Antibody Fv variants against a SnoaL-like domain-containing protein

The target is a SnoaL-like domain-containing protein from Actinomycetes.

Target sequence: MTMTTRPADLFRQGLRLLLDKDITAWVDLWDDAGVLEFPFAPEGWPKRLEGKAAVLDYLRHYPEHIDLHDFPDLEIHETTDPGRIVVEMRGVGLLVETGAPFDLTYVAVVTVADGLITHYRDYWNPLVVSPGGAADFTRSSR

Starting Fv, with the heavy and light chains each numbered sequentially: VH: QITLKESGPTLVKPTQTLTLTCTVSGFLVSNYQVHWIRQPPGKALEWLGVIRGNGKTYYNAAFMSRLTITKDNSKNQVVLTMNNMDPVDTATYYCARFSMRTNAFDYWGQGTLVTVSS VL: DIQMTQSPSSLSASVGDRVTITCKASQDVVSLLAWYQQKPGKAPKLLIYDASNRFTGVPDRFSGSGYGTDFTFTISSLQPEDIATYFCQQSLELPYTFGQGTKLEIK

Computed backbone of the complex, before any changes:
């Protein structure tokens, strides 16, 4: 259960949980009916996950593929809707299987209501992944 | 094996410009935030500013008119420049790494005492 | 700017004593609070992050608690090597700000 109602604070708490690889705690930040979208996802990649359970299934195996080290660049923009933020962020780390650098920049639009994430649009850059590449953590359940 | 080390002059005359270099090993300055923090003798730590992995800078408003932080990714160095030094700027100057994992300064340089006197 | 106020400013205790230091933020910092140890002539060392998590290599006798504006740092059984000044620091918003410190001495 989250102890904060400010979207930026909740988002920062979430990043720490991802860095700690505590996926269960990260998913607990979500409303039961929360939605995760990937609007720029290429064909063959998920575009929308509905509900906390689907979000957990998507994320539970990410630490097996990505050793996330830090978010060296983070900029959180508040919007005229107090429950919505726009985030520019860069995550760095290693791909577990190859040891190659993981270095990706993201844009996210995150909506928070009653201290929980209700909608998360992850505008990740599809040009940085090859089909079937090692960074394809969306296929971790395969 | 993460280390940060501050280097530069230890004595500066009033009105002169201070330049300090933070040399980093064990991580890339392109991948982590490096901050400058000072401690006047017997006083609390004061945050000066940050250079992020992408090169963006943010400065404490109290110092922002005289303060510039730059970096050289190829040398893994971060440079503090502070203009118009005054005796009240006498302090130990630290560079430190900030990590989103801890939301804290997990590694610090040893610090360098800079004395400003006429 | 968020002001961080520590209490007490100095403290004298015996080896084996339980030591408690408090830190109050002028506004809600949720859990974004760290504690540092600074020995004379040395740089600070991170002890506690996110209000209650021990950093790597920090002995179990060091602990932290709190949320929002009121935070507590505890040494459960004081050791001779714990002579130092202890600082809190908020990392909710820039400029990051530090408490004025608590100087701890052994009787």

What each sequence change does is inferred from a predicted interface, so structures and outcomes alike are computed rather than measured.

The first mutant combines heavy S99A and heavy R101F in CDR-H3. The serine hydrogen-bonds to target D70, while the arginine forms a salt bridge with target D20, lies against target L19 and hydrogen-bonds to its backbone. Predicted binding is greatly reduced, and the starting design remains the current lead. The mutant cannot be placed reliably on the target. Losing polar partners for the aspartates may be the cause, but the effects of the replacements cannot be separated.

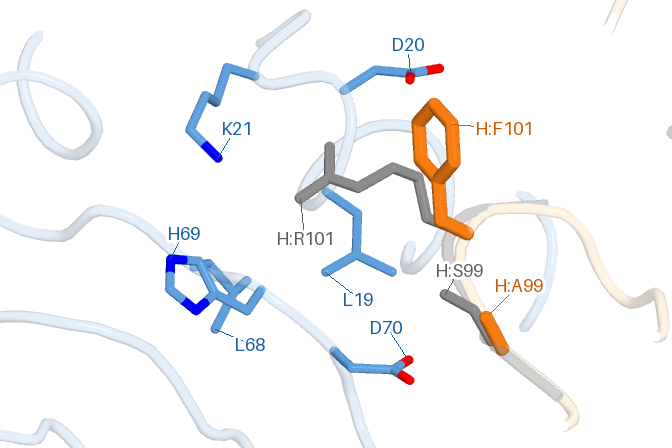
Heavy S99A and R101F, with old side chains in gray, new ones in orange, and target residues including L19, D20 and D70 in blue. Throughout, dashed lines are the polar contacts of just the one model drawn; only those that persist from model to model count as bonds in the text.

Heavy S99K puts a lysine in place of the serine that hydrogen-bonds to target D70. Predicted affinity decreases sharply, and no dependable binding pose emerges. Although a positive charge would seem to suit an aspartate, lysine may simply be too long for this spot.

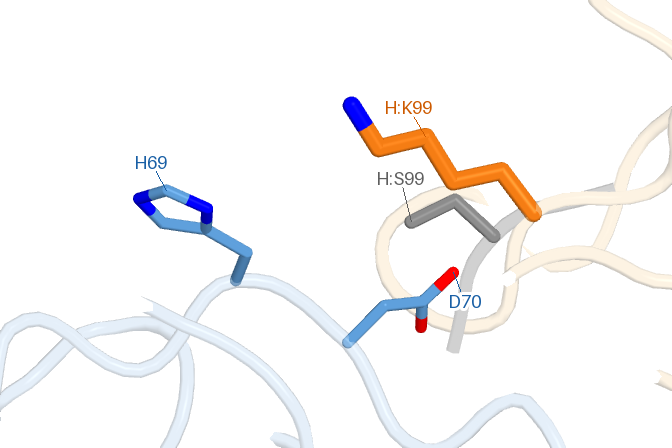
Heavy S99K beside target H69 and D70.

Heavy N103E changes a CDR-H3 asparagine that has no consistent contact with the target. The replacement is predicted to strengthen binding greatly, and this mutant becomes the current lead. The glutamate forms salt bridges with target R12 and R16, and the backbone of heavy R101 gains a hydrogen bond to target R16. These target arginines sit one helical turn apart, and a longer, negatively charged side chain appears well suited to reaching both.

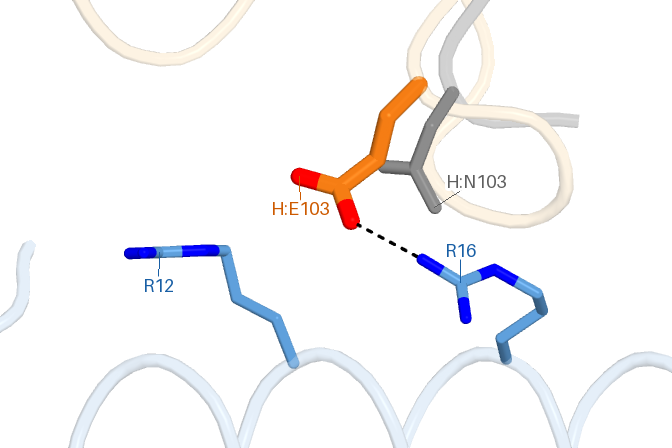
Heavy N103E with target R12 and R16.

Light Y49D replaces a framework tyrosine that only grazes target R16. Predicted binding is essentially unchanged, so the current lead keeps its tyrosine. The aspartate finds no lasting partner on the target. It is probably too short to reach the arginine, and a favorable charge in the general neighborhood seems to add little.

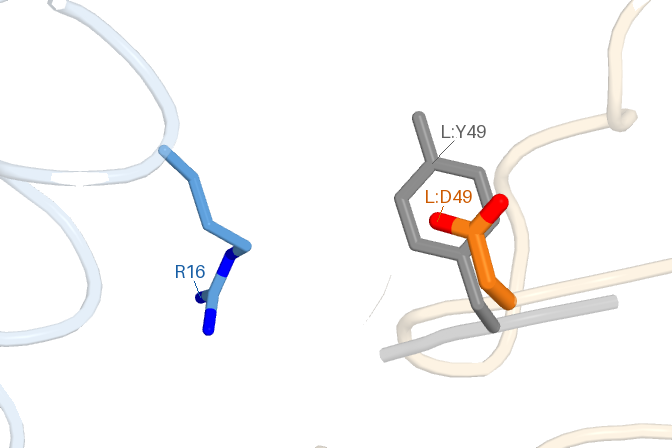
Light Y49D with target R16.

Heavy S99T adds a methyl group to the serine, which in the current lead makes only glancing contact with target D70. Predicted affinity increases, and the replacement is carried forward. The threonine rests against target D70. It probably fills a small gap while staying compact and polar, which would fit the much poorer result with lysine.

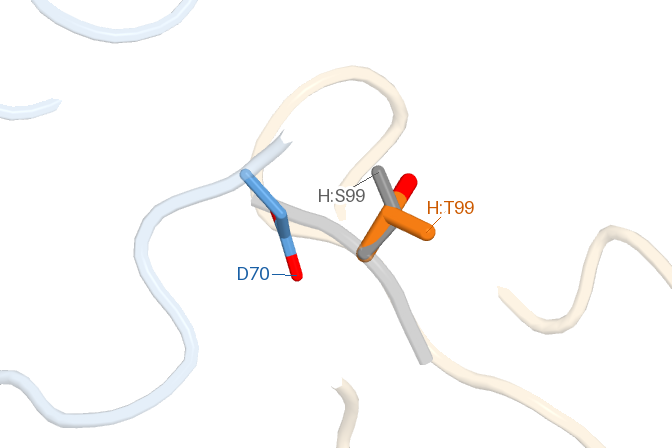
Heavy S99T next to target D70.

In CDR-H1, heavy Y32L replaces a tyrosine that also lies against target D70. This mutant is predicted to bind far worse than the current lead and is set aside. Its position on the target is uncertain, so the leucine's contacts are unknown. A plausible reading is that the shorter, branched side chain cannot supply the broad, flat surface of the ring.

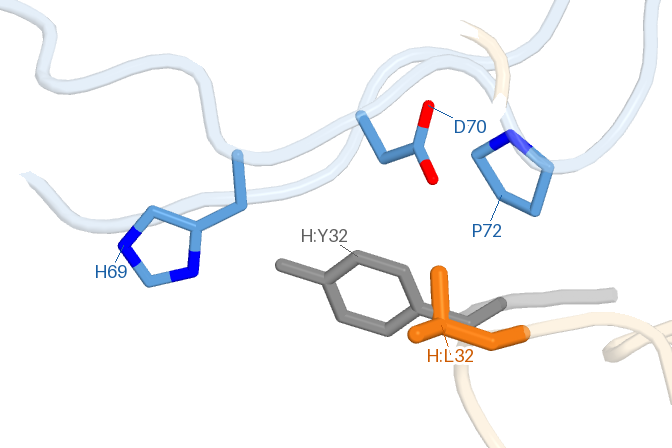
Heavy Y32L near target H69, D70 and P72.

Heavy M100N and heavy R101E are made together. The methionine nestles against target R12, F71 and L74, with its backbone hydrogen-bonded to target D70. The arginine touches target L19, pairs with target D20 and bonds through its backbone to target R16. Predicted binding is severely reduced, and neither replacement is kept. No reliable complex is obtained. Asparagine gives up hydrophobic surface and glutamate brings a negative charge toward target D20, so either or both could be responsible.

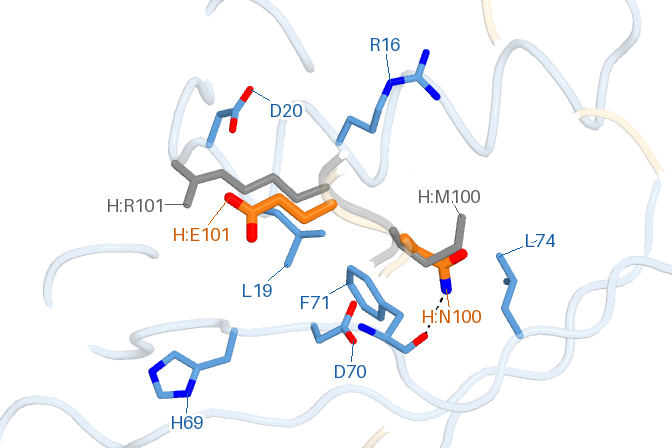
Heavy M100N and R101E among target R16, L19, D20, D70, F71 and L74.

Heavy M100R changes only the methionine that sits against target R12, F71 and L74. It is predicted to weaken binding, and the current lead stands. The arginine preserves the backbone bond to target D70 and the contacts with target F71 and L74, but no longer touches target R12. Elsewhere, heavy E103 loses its salt bridge to target R12, heavy T99 its contact with target D70, and heavy G53 its backbone bond to target D73. The added positive charge may repel target R12 and unsettle the surrounding fit.

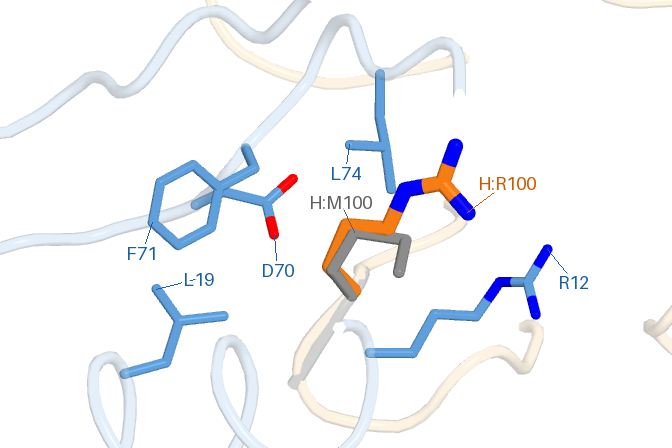
Heavy M100R with target R12, L19, D70, F71 and L74.

The next mutant pairs heavy T99E with light Y49E. The threonine leans on target D70, and the tyrosine just brushes target R16. Predicted affinity decreases steeply, and the pair is dropped. There is no trustworthy pose to inspect. A long acidic side chain beside target D70 is the likelier problem, since light position 49 tolerates aspartate, but neither glutamate is tested alone.

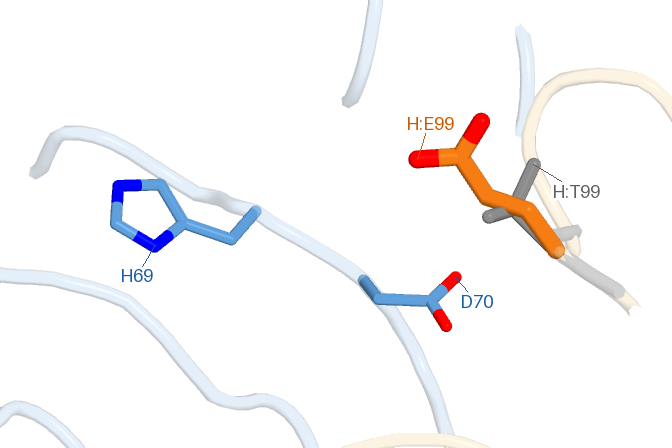
Heavy T99E beside target H69 and D70.

Heavy E103Q swaps the glutamate that bridges target R12 and R16 for a neutral amide of similar size. Predicted binding is reduced, so the glutamate stays. Glutamine still touches target R12, but the salt bridges are gone, and light D50 no longer packs against target R16. With the shape nearly preserved, the comparison suggests that charge is an important part of what heavy E103 contributes.

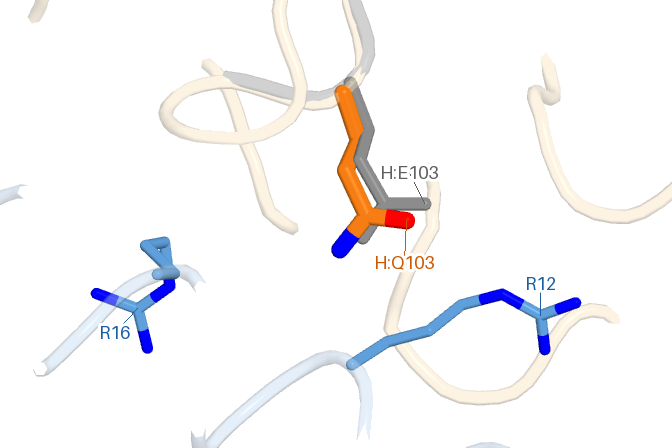
Heavy E103Q with target R12 and R16.

In CDR-L1, light V30M lengthens a side chain that rests on target D9. The mutant is predicted to bind worse, and valine is retained. Methionine makes the same contact, while heavy N54 loses a hydrogen bond to target D73. That loss is on the other antibody chain, and the local contacts do not explain the result.

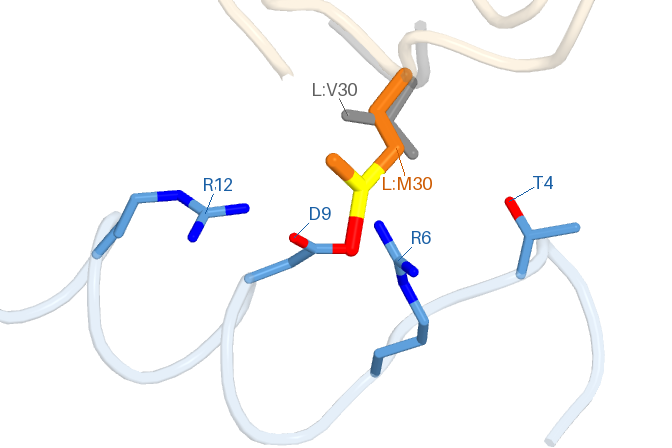
Light V30M near target T4, R6, D9 and R12.

Heavy G53K adds a long, charged side chain to a CDR-H2 glycine whose backbone hydrogen-bonds to target D73. The replacement is predicted to weaken binding greatly and is not taken forward. The mutant has no well-defined placement. The loop may approach the target strand too closely to leave room for lysine, or it may need a backbone shape that glycine adopts more easily.

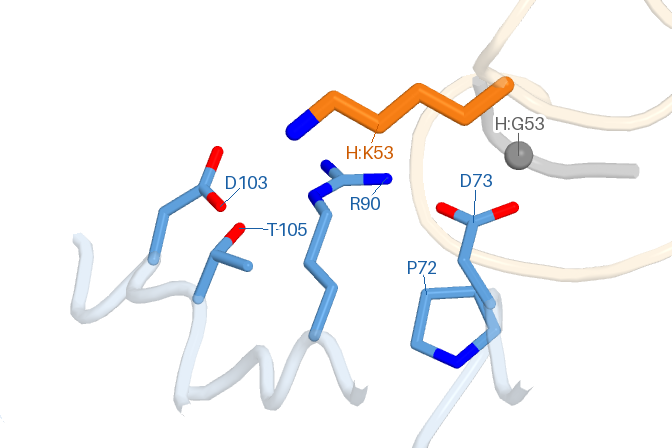
Heavy G53K laid onto the earlier design's pose, with target P72, D73 and R90.

Heavy R52N shortens the neighboring arginine, which hydrogen-bonds to the backbone of target L74. Predicted binding is improved, making this mutant the current lead. The asparagine itself only skims target P72 and D73. However, heavy G53 gains a backbone-to-backbone hydrogen bond with target P72, and the backbones of light S91 and L92 gain hydrogen bonds to target R12. The benefit therefore looks indirect: a smaller residue may let both chains settle closer to the target.

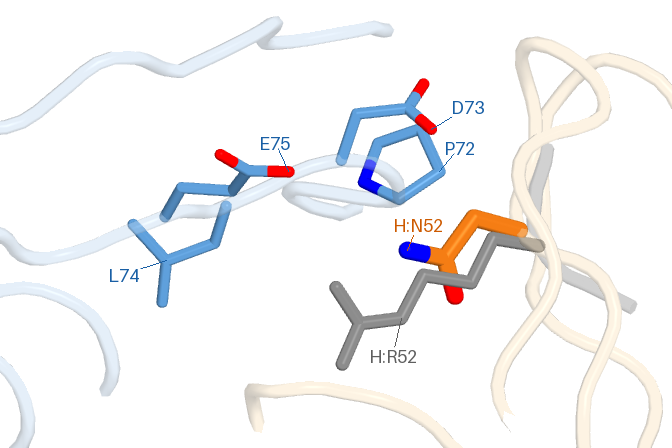
Heavy R52N alongside target P72, D73, L74 and E75.

Heavy M100D is combined with light L92D in CDR-L3. The methionine covers target F71 and L74 and bonds through its backbone to target D70, while the leucine's backbone bonds to target R12. A large decrease in predicted affinity follows, and the current lead is retained. The modelled complex is too uncertain to give contacts. Placing a charge on a hydrophobic patch is probably costly, though the light-chain replacement may contribute.

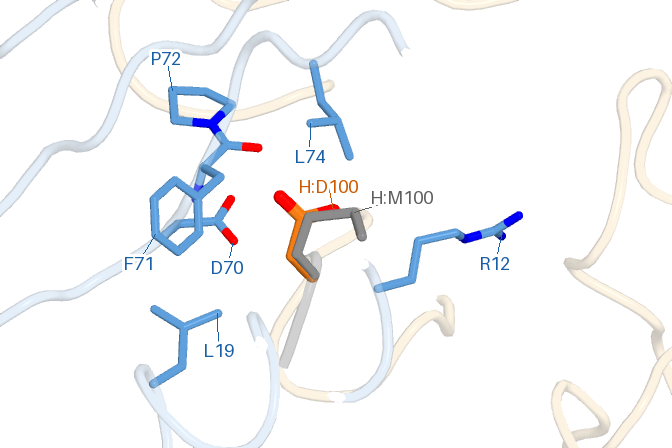
Heavy M100D laid onto the earlier design's pose, with target R12, D70, F71 and L74.

Light D50N and light L92R come together in the next mutant. The CDR-L2 aspartate lies against target R16 and forms a salt bridge with it, and the leucine meets target R12 through its backbone. The pair is predicted to strengthen binding, and both replacements join the current lead. Light N50 stays against target R16, with a hydrogen bond in place of the salt bridge. Light R92 keeps the backbone bond and adds a salt bridge to target D9, although it comes near the like charge of target R6. Hydrogen bonds are lost between heavy Q33 and target P72 and between heavy R101 and target R16. The new salt bridge may outweigh these costs, but neither replacement can be credited alone.

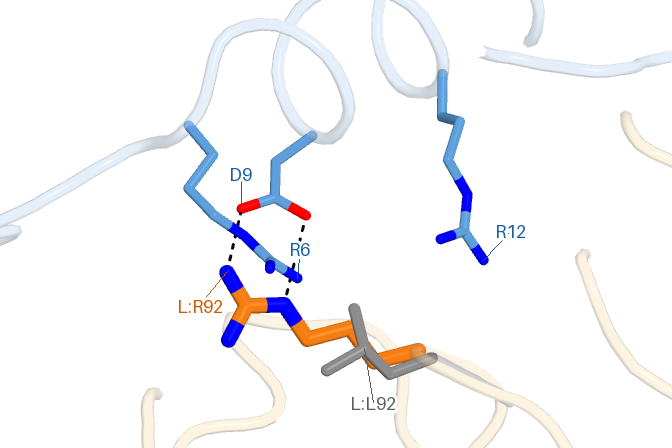
Light L92R with target R6, D9 and R12.

Heavy M100D is now paired with light R92N. This removes the methionine from target F71 and L74 and the arginine from its salt bridge with target D9. The mutant is predicted to bind much worse and is discarded. It yields no dependable pose. Both mutants carrying heavy M100D fare poorly, which points toward that aspartate, although each also changes light position 92.

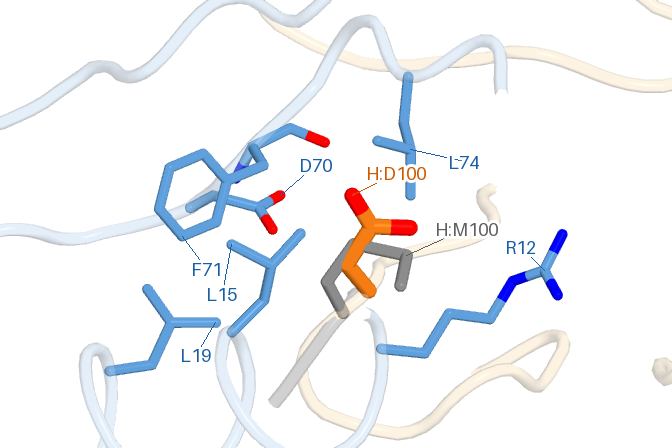
Heavy M100D among target R12, L15, L19, D70, F71 and L74.

Heavy Y58K replaces a CDR-H2 tyrosine that hydrogen-bonds to target E75. Predicted binding is about the same, and the tyrosine stays. The lysine forms a salt bridge with the same glutamate. One polar contact seems to substitute for another, perhaps because heavy K56 already supplies a positive partner for target E75.

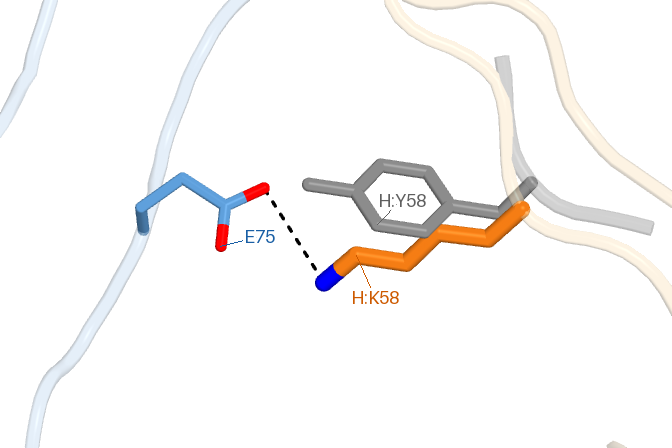
Heavy Y58K next to target E75.

The best design of the series carries heavy R52N, S99T and N103E with light D50N and L92R. It is predicted to bind far better than the starting design, and its interface is modelled with confidence.

Final sequence: VH: QITLKESGPTLVKPTQTLTLTCTVSGFLVSNYQVHWIRQPPGKALEWLGVINGNGKTYYNAAFMSRLTITKDNSKNQVVLTMNNMDPVDTATYYCARFTMRTEAFDYWGQGTLVTVSS VL: DIQMTQSPSSLSASVGDRVTITCKASQDVVSLLAWYQQKPGKAPKLLIYNASNRFTGVPDRFSGSGYGTDFTFTISSLQPEDIATYFCQQSRELPYTFGQGTKLEIK

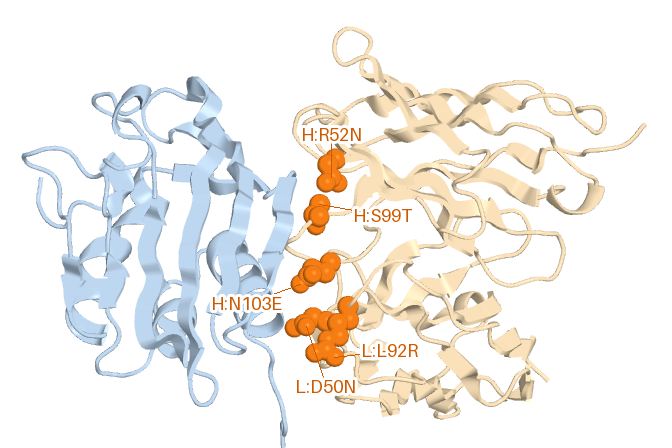
The whole final complex, with the target in pale blue, the binder in pale orange and the side chains that differ from the start as orange spheres.

The predictions favor a binder whose CDR-H3 spans the target helix bearing R12 to D20 and the stretch from D70 to E75. Facing the helix, heavy 103 does best as a glutamate that reaches target R12 and R16, the largest single gain in the series. Heavy R101 pairs with target D20, though it is never varied alone. Light N50 and R92 are favored as a pair, meeting target R16 and D9 respectively, and valine is preferred to methionine at light 30.

Around target D70, the predictions favor a compact, polar threonine at heavy 99 and the tyrosine ring at heavy 32, with an uncharged, hydrophobic methionine at heavy 100 over target F71 and L74. Near target P72 and D73, they favor asparagine over arginine at heavy 52 and glycine at heavy 53, apparently leaving room for backbone hydrogen bonds. Heavy 58 accepts tyrosine or lysine opposite target E75. Heavy S30, N31, N54 and K56 add polar contacts with target R90, D73 and E75, but their preferences are untested.

The replacements to avoid, on these predictions, are long charged side chains at heavy 53 and 99, charge at heavy 100, and loss of either the ring at heavy 32 or the negative charge at heavy 103. An opposite charge nearby on the target is not enough to make a charged replacement useful: it appears to help only where the side chain both fits and reaches a partner that is not already well served.